The target is barstar, the barnase inhibitor, from Auraticoccus.

Target sequence: MSDPASLLEGTDRAAVVRALGAPQEVAEELALVGWTVAWLPPVTDLDAFYAALGEVLGRRHLGANLDALWDVLGDLTAPTVLLWPGWDELAVADPRGTARLLRVLEQRAADPGLAPVATVLL

Starting nanobody, numbered sequentially along the chain: QVQLQESGGGLVQAGGSLRLSCAASGSTLSRFVVGWYRQAPGKEREQVAGITGFNRTKYADSVKGRFTISRDNDTVYLQMNSLKPEDTAVYYCAAIEFSISGIIPSKRYWGQGTQVTVSS

Here is the predicted structure of the unmutated complex.
Amino acid sequence: MSDPASLLEGTDRAAVVRALGAPQEVAEELALVGWTVAWLPPVTDLDAFYAALGEVLGRRHLGANLDALWDVLGDLTAPTVLLWPGWDELAVADPRGTARLLRVLEQRAADPGLAPVATVLL
Amino acid sequence: QVQLQESGGGLVQAGGSLRLSCAASGSTLSRFVVGWYRQAPGKEREQVAGITGFNRTKYADSVKGRFTISRDNDTVYLQMNSLKPEDTAVYYCAAIEFSISGIIPSKRYWGQGTQVTVSS
């Protein structure tokens, strides 16, 4: 069984990965190896996702759209992991919105010119 | 607010040992990720060792085999053996707080630092 920190260490770049494990243990292992951990709650719609993301990243006026998502992720200057237990609640409620969201996260993770941003789906 | 206090620093001869302690006022460190960091004059602060609330540990390559991080319920320790002059630095304790319902991603608290000087 691969732990989430080991999966992220296996590349020179961040990734979007699915993992198993208690959220507290996963968060602590990621922090131990140097990630800033951003905890996202379970949500059931995109507006709730963007509200939660804005809160966690300290962006009071984060727009609820993919351009705003791209921009806020681009502004991060430290290695950051979005830890998202219960991500599948949004996937069930809005499969297409979730798929577009995850594609943006994967594109951000693959950018070698920016600080690493990874996502761990629990 | 969590306030951290380091203790145990001082002057020691090369080859000697010191034990650093980190304690939190008004709280325990049992559920924190705790790290020891050091900063020598003119250098960037670097992580030396870390320990999770589940006792997973990590060490910088430069101290593996010589330093040991451990904890009891209230206090995190750094046992430093076989000290070298290049270990001379101010040593800082940092604690990382997590909450599943937290407002910010992780909150890092720093101590004031304790000087370790290793003479040759």
């Amino acid at each position: 069984m691969s732990d989430p920190a080991s999966l992220l260490e296996g590349t020179d770049r961040a990734a979007v990965v699915r993992a198993l494990g208690a959220p507290q243990e996963v968060a602590e292992e990621l922090a131990l190896v140097g990630w800033t951990v951003a905890w996202l709650p379970p949500v059931t719609d995109l507006d709730a996702f963007y509200a939660a993301l804005g809160e966690v990243l300290g962006r009071r006026h984060l727009g609820a759209n993919l351009d705003a998502l791209w921009d806020v992720l681009g502004d991060l200057t430290a290695p950051t992991v979005l830890l998202w237990p219960g991500w599948d609640e949004l996937a069930v409620a809005d499969p297409r919105g979730t798929a577009r969201l995850l594609r943006v996260l994967e594109q951000r993770a693959a950018d070698p010119g920016l600080a690493p941003v990874a996502t761990v789906l629990l | 607010q969590v306030q951290l206090q380091e203790s145990g620093g001082g002057l020691v001869q090369a080859g000697g040992s010191l034990r650093l302690s980190c304690a939190a006022s008004g709280s325990t460190l049992s559920r924190f990720v705790v790290g020891w960091y050091r900063q020598a004059p003119g250098k960037e602060r670097e992580q030396v060792a870390g320990i999770t609330g589940f006792n997973r540990t990590k060490y910088a390559d430069s101290v593996k085999g010589r330093f040991t991080i451990s904890r009891d319920n209230d206090t995190v320790y750094l046992q430093m053996n076989s000290l070298k002059p290049e270990d001379t630095a101010v040593y800082y304790c940092a604690a990382i707080e997590f909450s599943i319902s937290g407002i910010i991603p992780s909150k890092r608290y720093w101590g004031q630092g304790t000087q370790v000087t290793v003479s040759s």

All structures and outcomes here are computed from predictions of the binding interface, not measured.

## Trial 1: K58F+I103P

What does K58F+I103P do across CDR2 and CDR3? Predicted affinity decreases. Originally, K58 rests against target L32 and V33, while I103 grazes target E55 and V56. The variant cannot be placed reliably, so either the aromatic ring or proline's backbone constraint could be responsible.

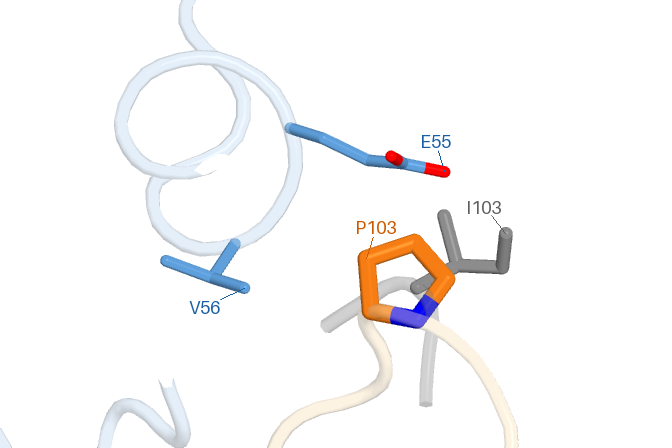
I103P near target E55 and V56, with the old side chain gray, the new one orange and target residues blue. Throughout, dashed lines are the polar contacts of just the one model drawn; the description keeps to bonds found in a majority of the models.

## Trial 2: F98R+S99R

How does CDR3 take two arginines, F98R+S99R? The design is predicted to bind far worse, with no dependable pose. F98 normally lies against target A27, E28, A31, V37 and W39. That mostly nonpolar patch may suit a long, charged side chain poorly, though neither swap is tested alone.

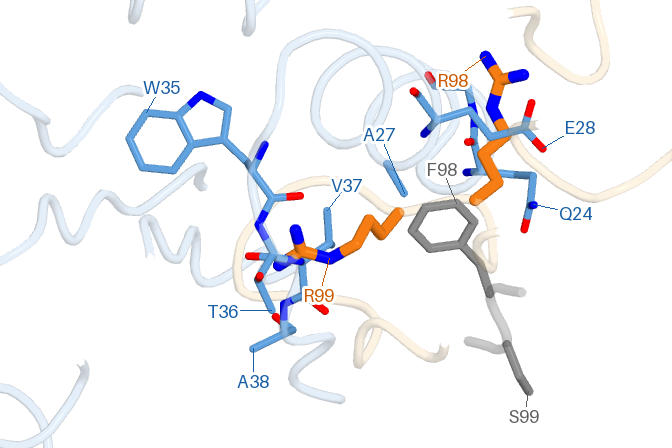
F98R+S99R overlaid on the baseline pose, near target A27, E28 and V37.

## Trial 3: R56Q

What if R56Q removes a charge from CDR2? The nanobody is predicted to bind more weakly, and its placement becomes uncertain. R56 forms a salt bridge with target E29. Glutamine is shorter and neutral, so losing that charge pair is the likely cause.

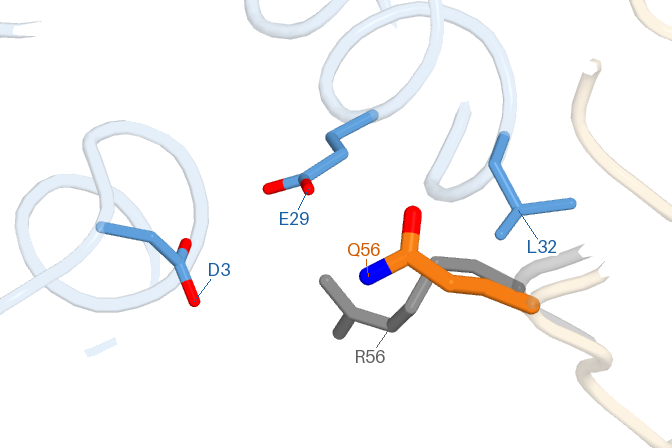
R56Q overlaid on the baseline pose, near target E29 and L32.

## Trial 4: S99G

Does S99G in CDR3 make a difference? Predicted affinity is essentially unchanged. Serine has no consistent partner, and glycine only brushes target W39, suggesting that the hydroxyl contributes little. The swap is not kept.

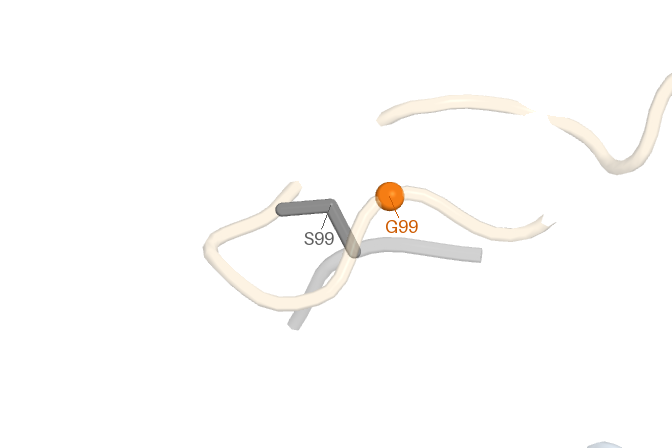
S99G, with no target residue close enough to draw.

## Trial 5: K58G

And a glycine in CDR2, K58G? The modelled interface deteriorates sharply, leaving no reliable pose. Lysine's long hydrocarbon stem can cover target L32 and V33, whereas glycine has no side chain to offer. Lost packing, perhaps with a looser backbone, could explain the drop.

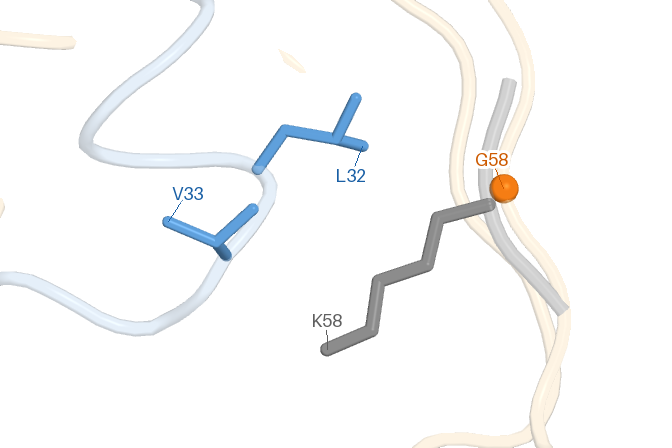
K58G overlaid on the baseline pose, beside target L32 and V33.

## Trial 6: S99R+I100Y+P105R

What comes of reworking CDR3 with S99R+I100Y+P105R? Predicted affinity increases, and this becomes the baseline. R99 just reaches target W39, and Y100, like the isoleucine before it, has no steady partner. Where P105 met target A38 and V56, R105 leans on T36.

Nearby, binder I103 settles against target V56, and binder I104 gains packing and a backbone hydrogen bond with target W39. The loop may fit the target's strand better, but no single swap can take the credit.

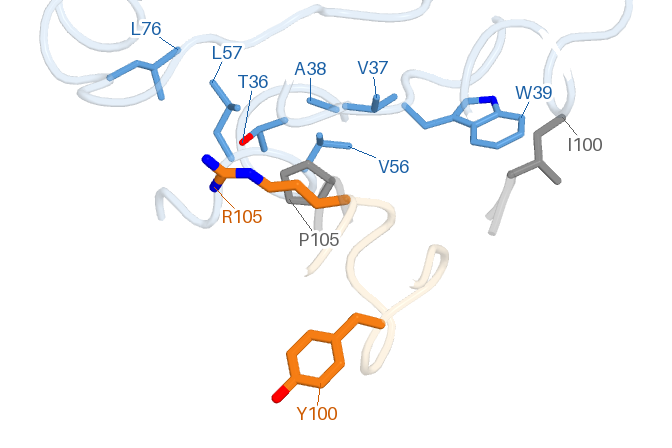
P105R and I100Y, with target T36, A38, W39 and V56.

## Trial 7: F98A+R108L

How does F98A+R108L fare in CDR3? It is predicted to bind much more weakly. In the baseline, F98 covers target A27, E28, A31 and V37, and R108 hydrogen-bonds to the backbone of target A31. The swaps remove both the ring and the side-chain donor, and without a trustworthy pose their effects cannot be separated.

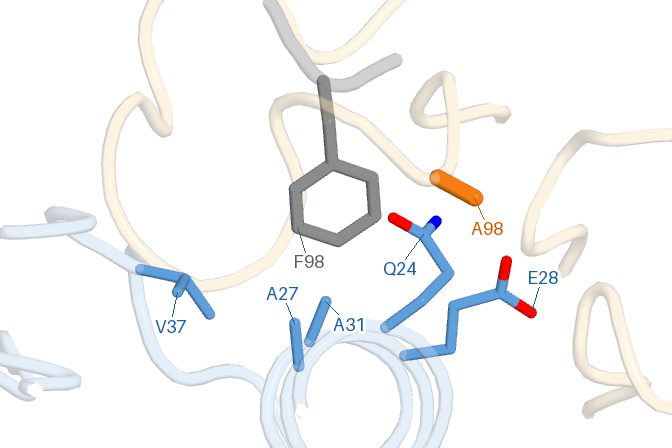
F98A overlaid on the baseline pose, near target A27, E28, A31 and V37.

## Trial 8: V33R+R56Q

What if V33R+R56Q moves a positive charge from CDR2 to CDR1? Predicted affinity decreases steeply, and the pose is unresolved. R56Q again removes the charge that pairs with target E29. Binder V33 sits against target E28 and L32, where a much longer arginine may add crowding.

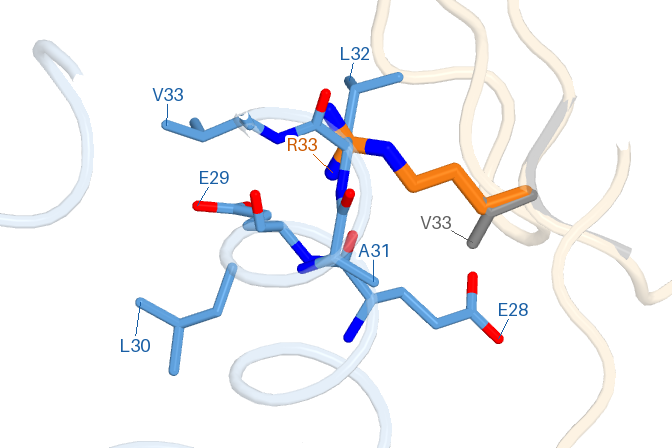
Binder V33R overlaid on the baseline pose, near target E28, E29 and L32.

## Trial 9: R108K

Does R108K, exchanging one positive side chain for another in CDR3, matter? The design is predicted to bind about as well, and R108 stays. Lysine loses the hydrogen bond to target A31, and binder R105 slips off target T36. Neither contact appears essential here.

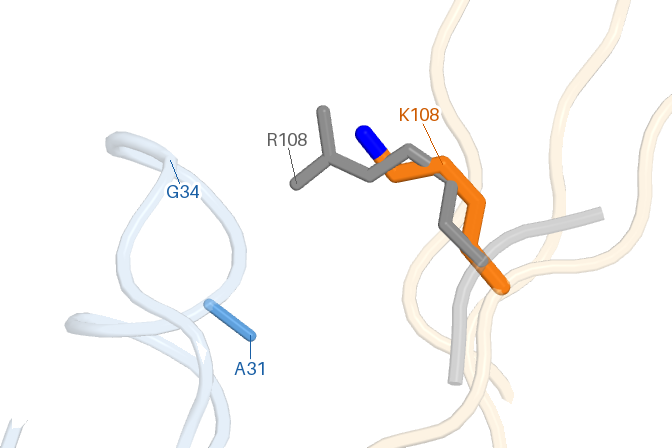
R108K beside target A31 and G34.

## Trial 10: G50S+G53N+I104V

What happens with G50S+G53N+I104V? The modelled interface deteriorates badly, with no credible placement. In the baseline's CDR2, G50 skims target L32 and the G53 backbone hydrogen-bonds to target E28, while I104 in CDR3 pairs with target W39. Serine at 50 or asparagine at 53 may not fit, but the cause is not isolated.

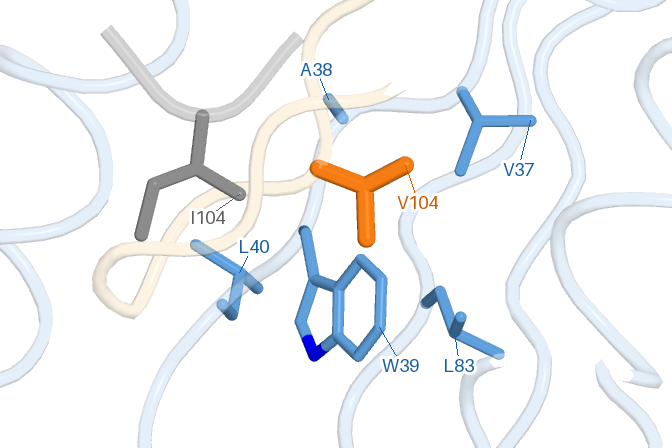
I104V overlaid on the baseline pose, near target V37, A38 and W39.

## Trial 11: F98Y

What does one added hydroxyl, F98Y, do in CDR3? The variant is predicted to bind worse. Tyrosine keeps the contacts with target A27, A31 and V37 but loses the one with E28. The larger, more polar ring may sit awkwardly in this space.

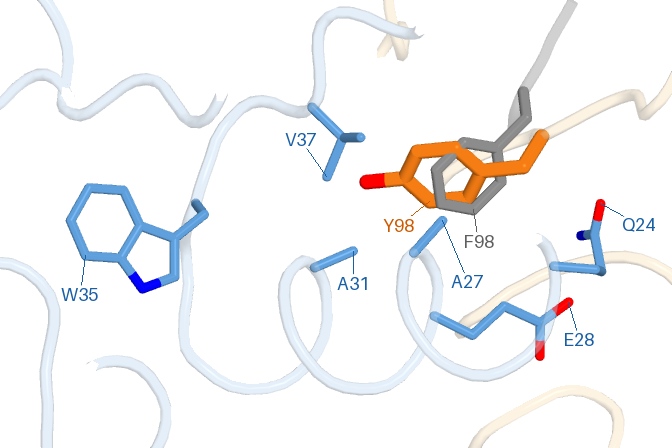
F98Y among target A27, E28, A31 and V37.

## Trial 12: G50V+T52V

How does CDR2 respond to two valines, G50V+T52V? Predicted affinity decreases greatly, and no clear pose emerges. G50 lies near target L32, and T52 touches target E28 and L32. Added bulk at 50 or the lost hydroxyl at 52 could each disturb that fit.

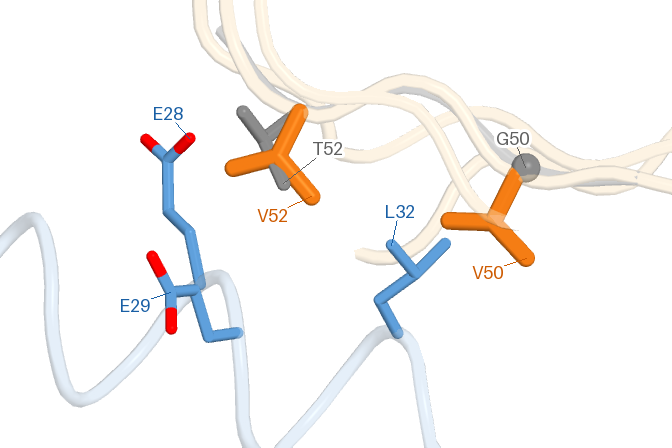
G50V+T52V overlaid on the baseline pose, near target E28, E29 and L32.

## Trial 13: G53S+I104S

And two serines, G53S+I104S? This design is predicted to bind more tightly, and both swaps join the baseline. In CDR2, S53 keeps the backbone hydrogen bond to target E28 and adds one from its hydroxyl. In CDR3, S104 gives up packing against target W39 but preserves their backbone pairing.

Elsewhere, binder K58 gains contact with target V33, binder Y100 meets target Q24 and hydrogen-bonds to E28, and binder F54 leaves Q24. Extra bonding around E28 plausibly helps, though the swaps are only tested together.

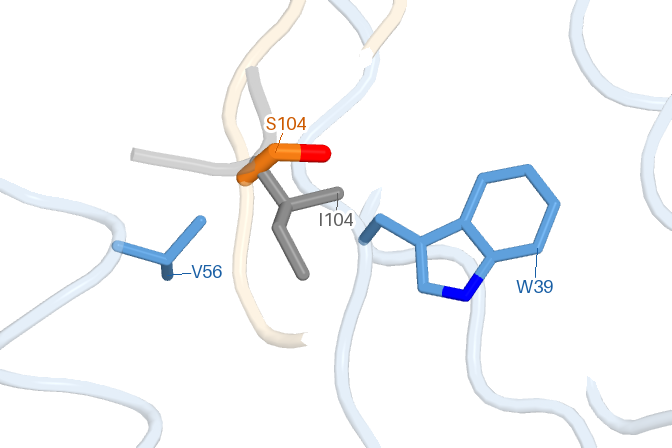
I104S beside target W39 and V56.

## Trial 14: F98A

What does F98A do alone on this baseline? The modelled interface improves greatly, and the swap is carried forward. Alanine gives up the ring's contacts with target A31 and V37, keeps A27 and E28, and hydrogen-bonds through its backbone to target W39.

Binder R99 now forms a salt bridge with target E28, and binder F54 reaches target E29. Binder Y100 trades its Q24 packing and E28 bond for a backbone hydrogen bond to target Q24. A small residue seems to let CDR3 resettle. The contrast with trial 7 could reflect R108L there or the serines added since.

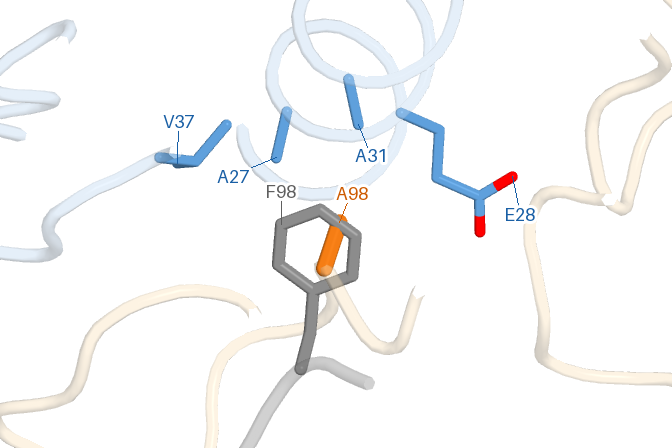
F98A beside target A27, E28, A31 and V37.

## Trial 15: R31K+F54N+R99K

What follows from R31K+F54N+R99K, one swap in each CDR? Predicted affinity decreases. K31, like R31, only grazes target E28. N54 loses the ring's close fit along target E25, E28 and E29, and K99 does not keep the E28 salt bridge despite its charge. Binder T52 also leaves target L32, so a looser hold on this helix probably explains the result.

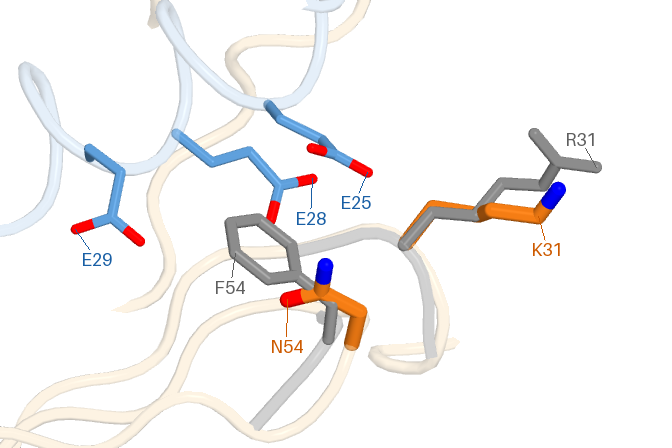
F54N and R31K near target E25, E28 and E29.

## Trial 16: T52R+R56L+R99T

Where does T52R+R56L+R99T lead? The nanobody is predicted to bind far more weakly, and its position is uncertain. Leucine and threonine cannot replace the salt bridges from R56 and R99 to target E29 and E28. Arginine may also be too large for the spot T52 occupies against target E28 and L32.

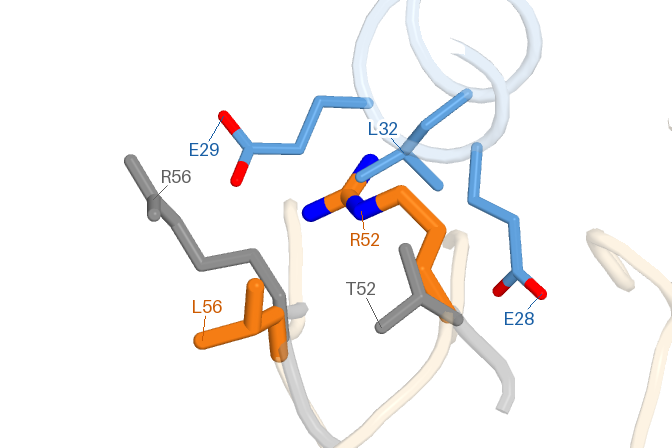
T52R and R56L overlaid on the baseline pose, near target E28, E29 and L32.

## Trial 17: F54M+G102R+R105K

How about F54M+G102R+R105K? The modelled interface deteriorates severely. M54 merely brushes target E28, where the ring spanned E25, E28 and E29. R102, like glycine, hardly meets target W39. K105 keeps target T36 and A38 but loses arginine's packing with V56 and L57 and its hydrogen bond to the V56 backbone.

Binder R99 also loses its salt bridge, and binder A98 exchanges its contacts with target A27 and W39 for a hydrogen bond to Q24. The cost seems spread across both loops.

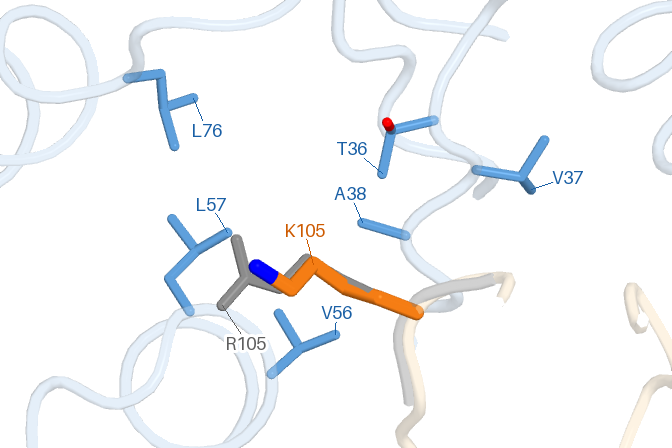
R105K near target T36, A38, V56 and L57.

## Trial 18: Y100F+S104E

What does Y100F+S104E change in CDR3? Predicted affinity holds about level, so the baseline stays. Both positions keep their backbone hydrogen bonds, 100 to target Q24 and 104 to target W39. F100 still touches W39 and adds target A27 and V37, while binder A98 loses its contacts with A27 and W39. The gains and losses may cancel.

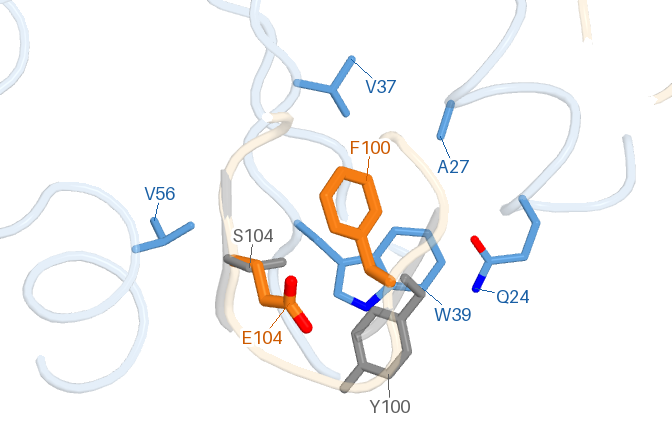
Y100F+S104E with target Q24, A27, V37 and W39.

## What this target wants

The best design comes from trial 14. It carries G53S+F98A+S99R+I100Y+I104S+P105R and is predicted to bind far better than the start, with a confidently modelled interface.

Final sequence: QVQLQESGGGLVQAGGSLRLSCAASGSTLSRFVVGWYRQAPGKEREQVAGITSFNRTKYADSVKGRFTISRDNDTVYLQMNSLKPEDTAVYYCAAIEARYSGISRSKRYWGQGTQVTVSS

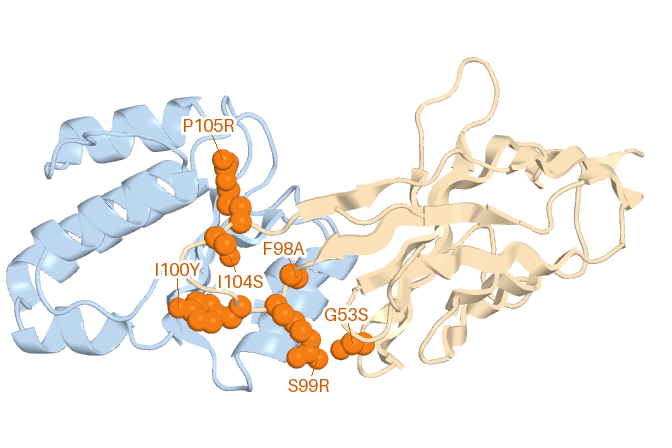
The final complex, with the target pale blue, the binder pale orange and side chains that differ from the start as orange spheres.

Along the target's acidic helix, the predictions favor arginines at binder 56 and 99 to pair with target E29 and E28, and a small hydrogen-bond donor at binder 53. Packing surrounds these bonds: binder F54 lays a ring along the helix, compact binder V33 and T52 meet target E28 and L32, and the long K58 covers target L32 and V33.

Along the target's strand, they favor backbone pairing from binder 104 and 106 to target W39 and V37, with some freedom in the side chain at 104. Hydrophobic I103 and long R105 on the binder reach target V56, and a ring at binder 100 rests on W39. In this final setting, binder 98 does better with a small alanine than with phenylalanine.

The predictions discourage neutralizing binder R56, stripping the side chain from K58 or placing tyrosine at 98. Enlarging binder G50, V33 or T52, and replacing F54, R99 or R105, also look risky, though that evidence comes only from combined swaps.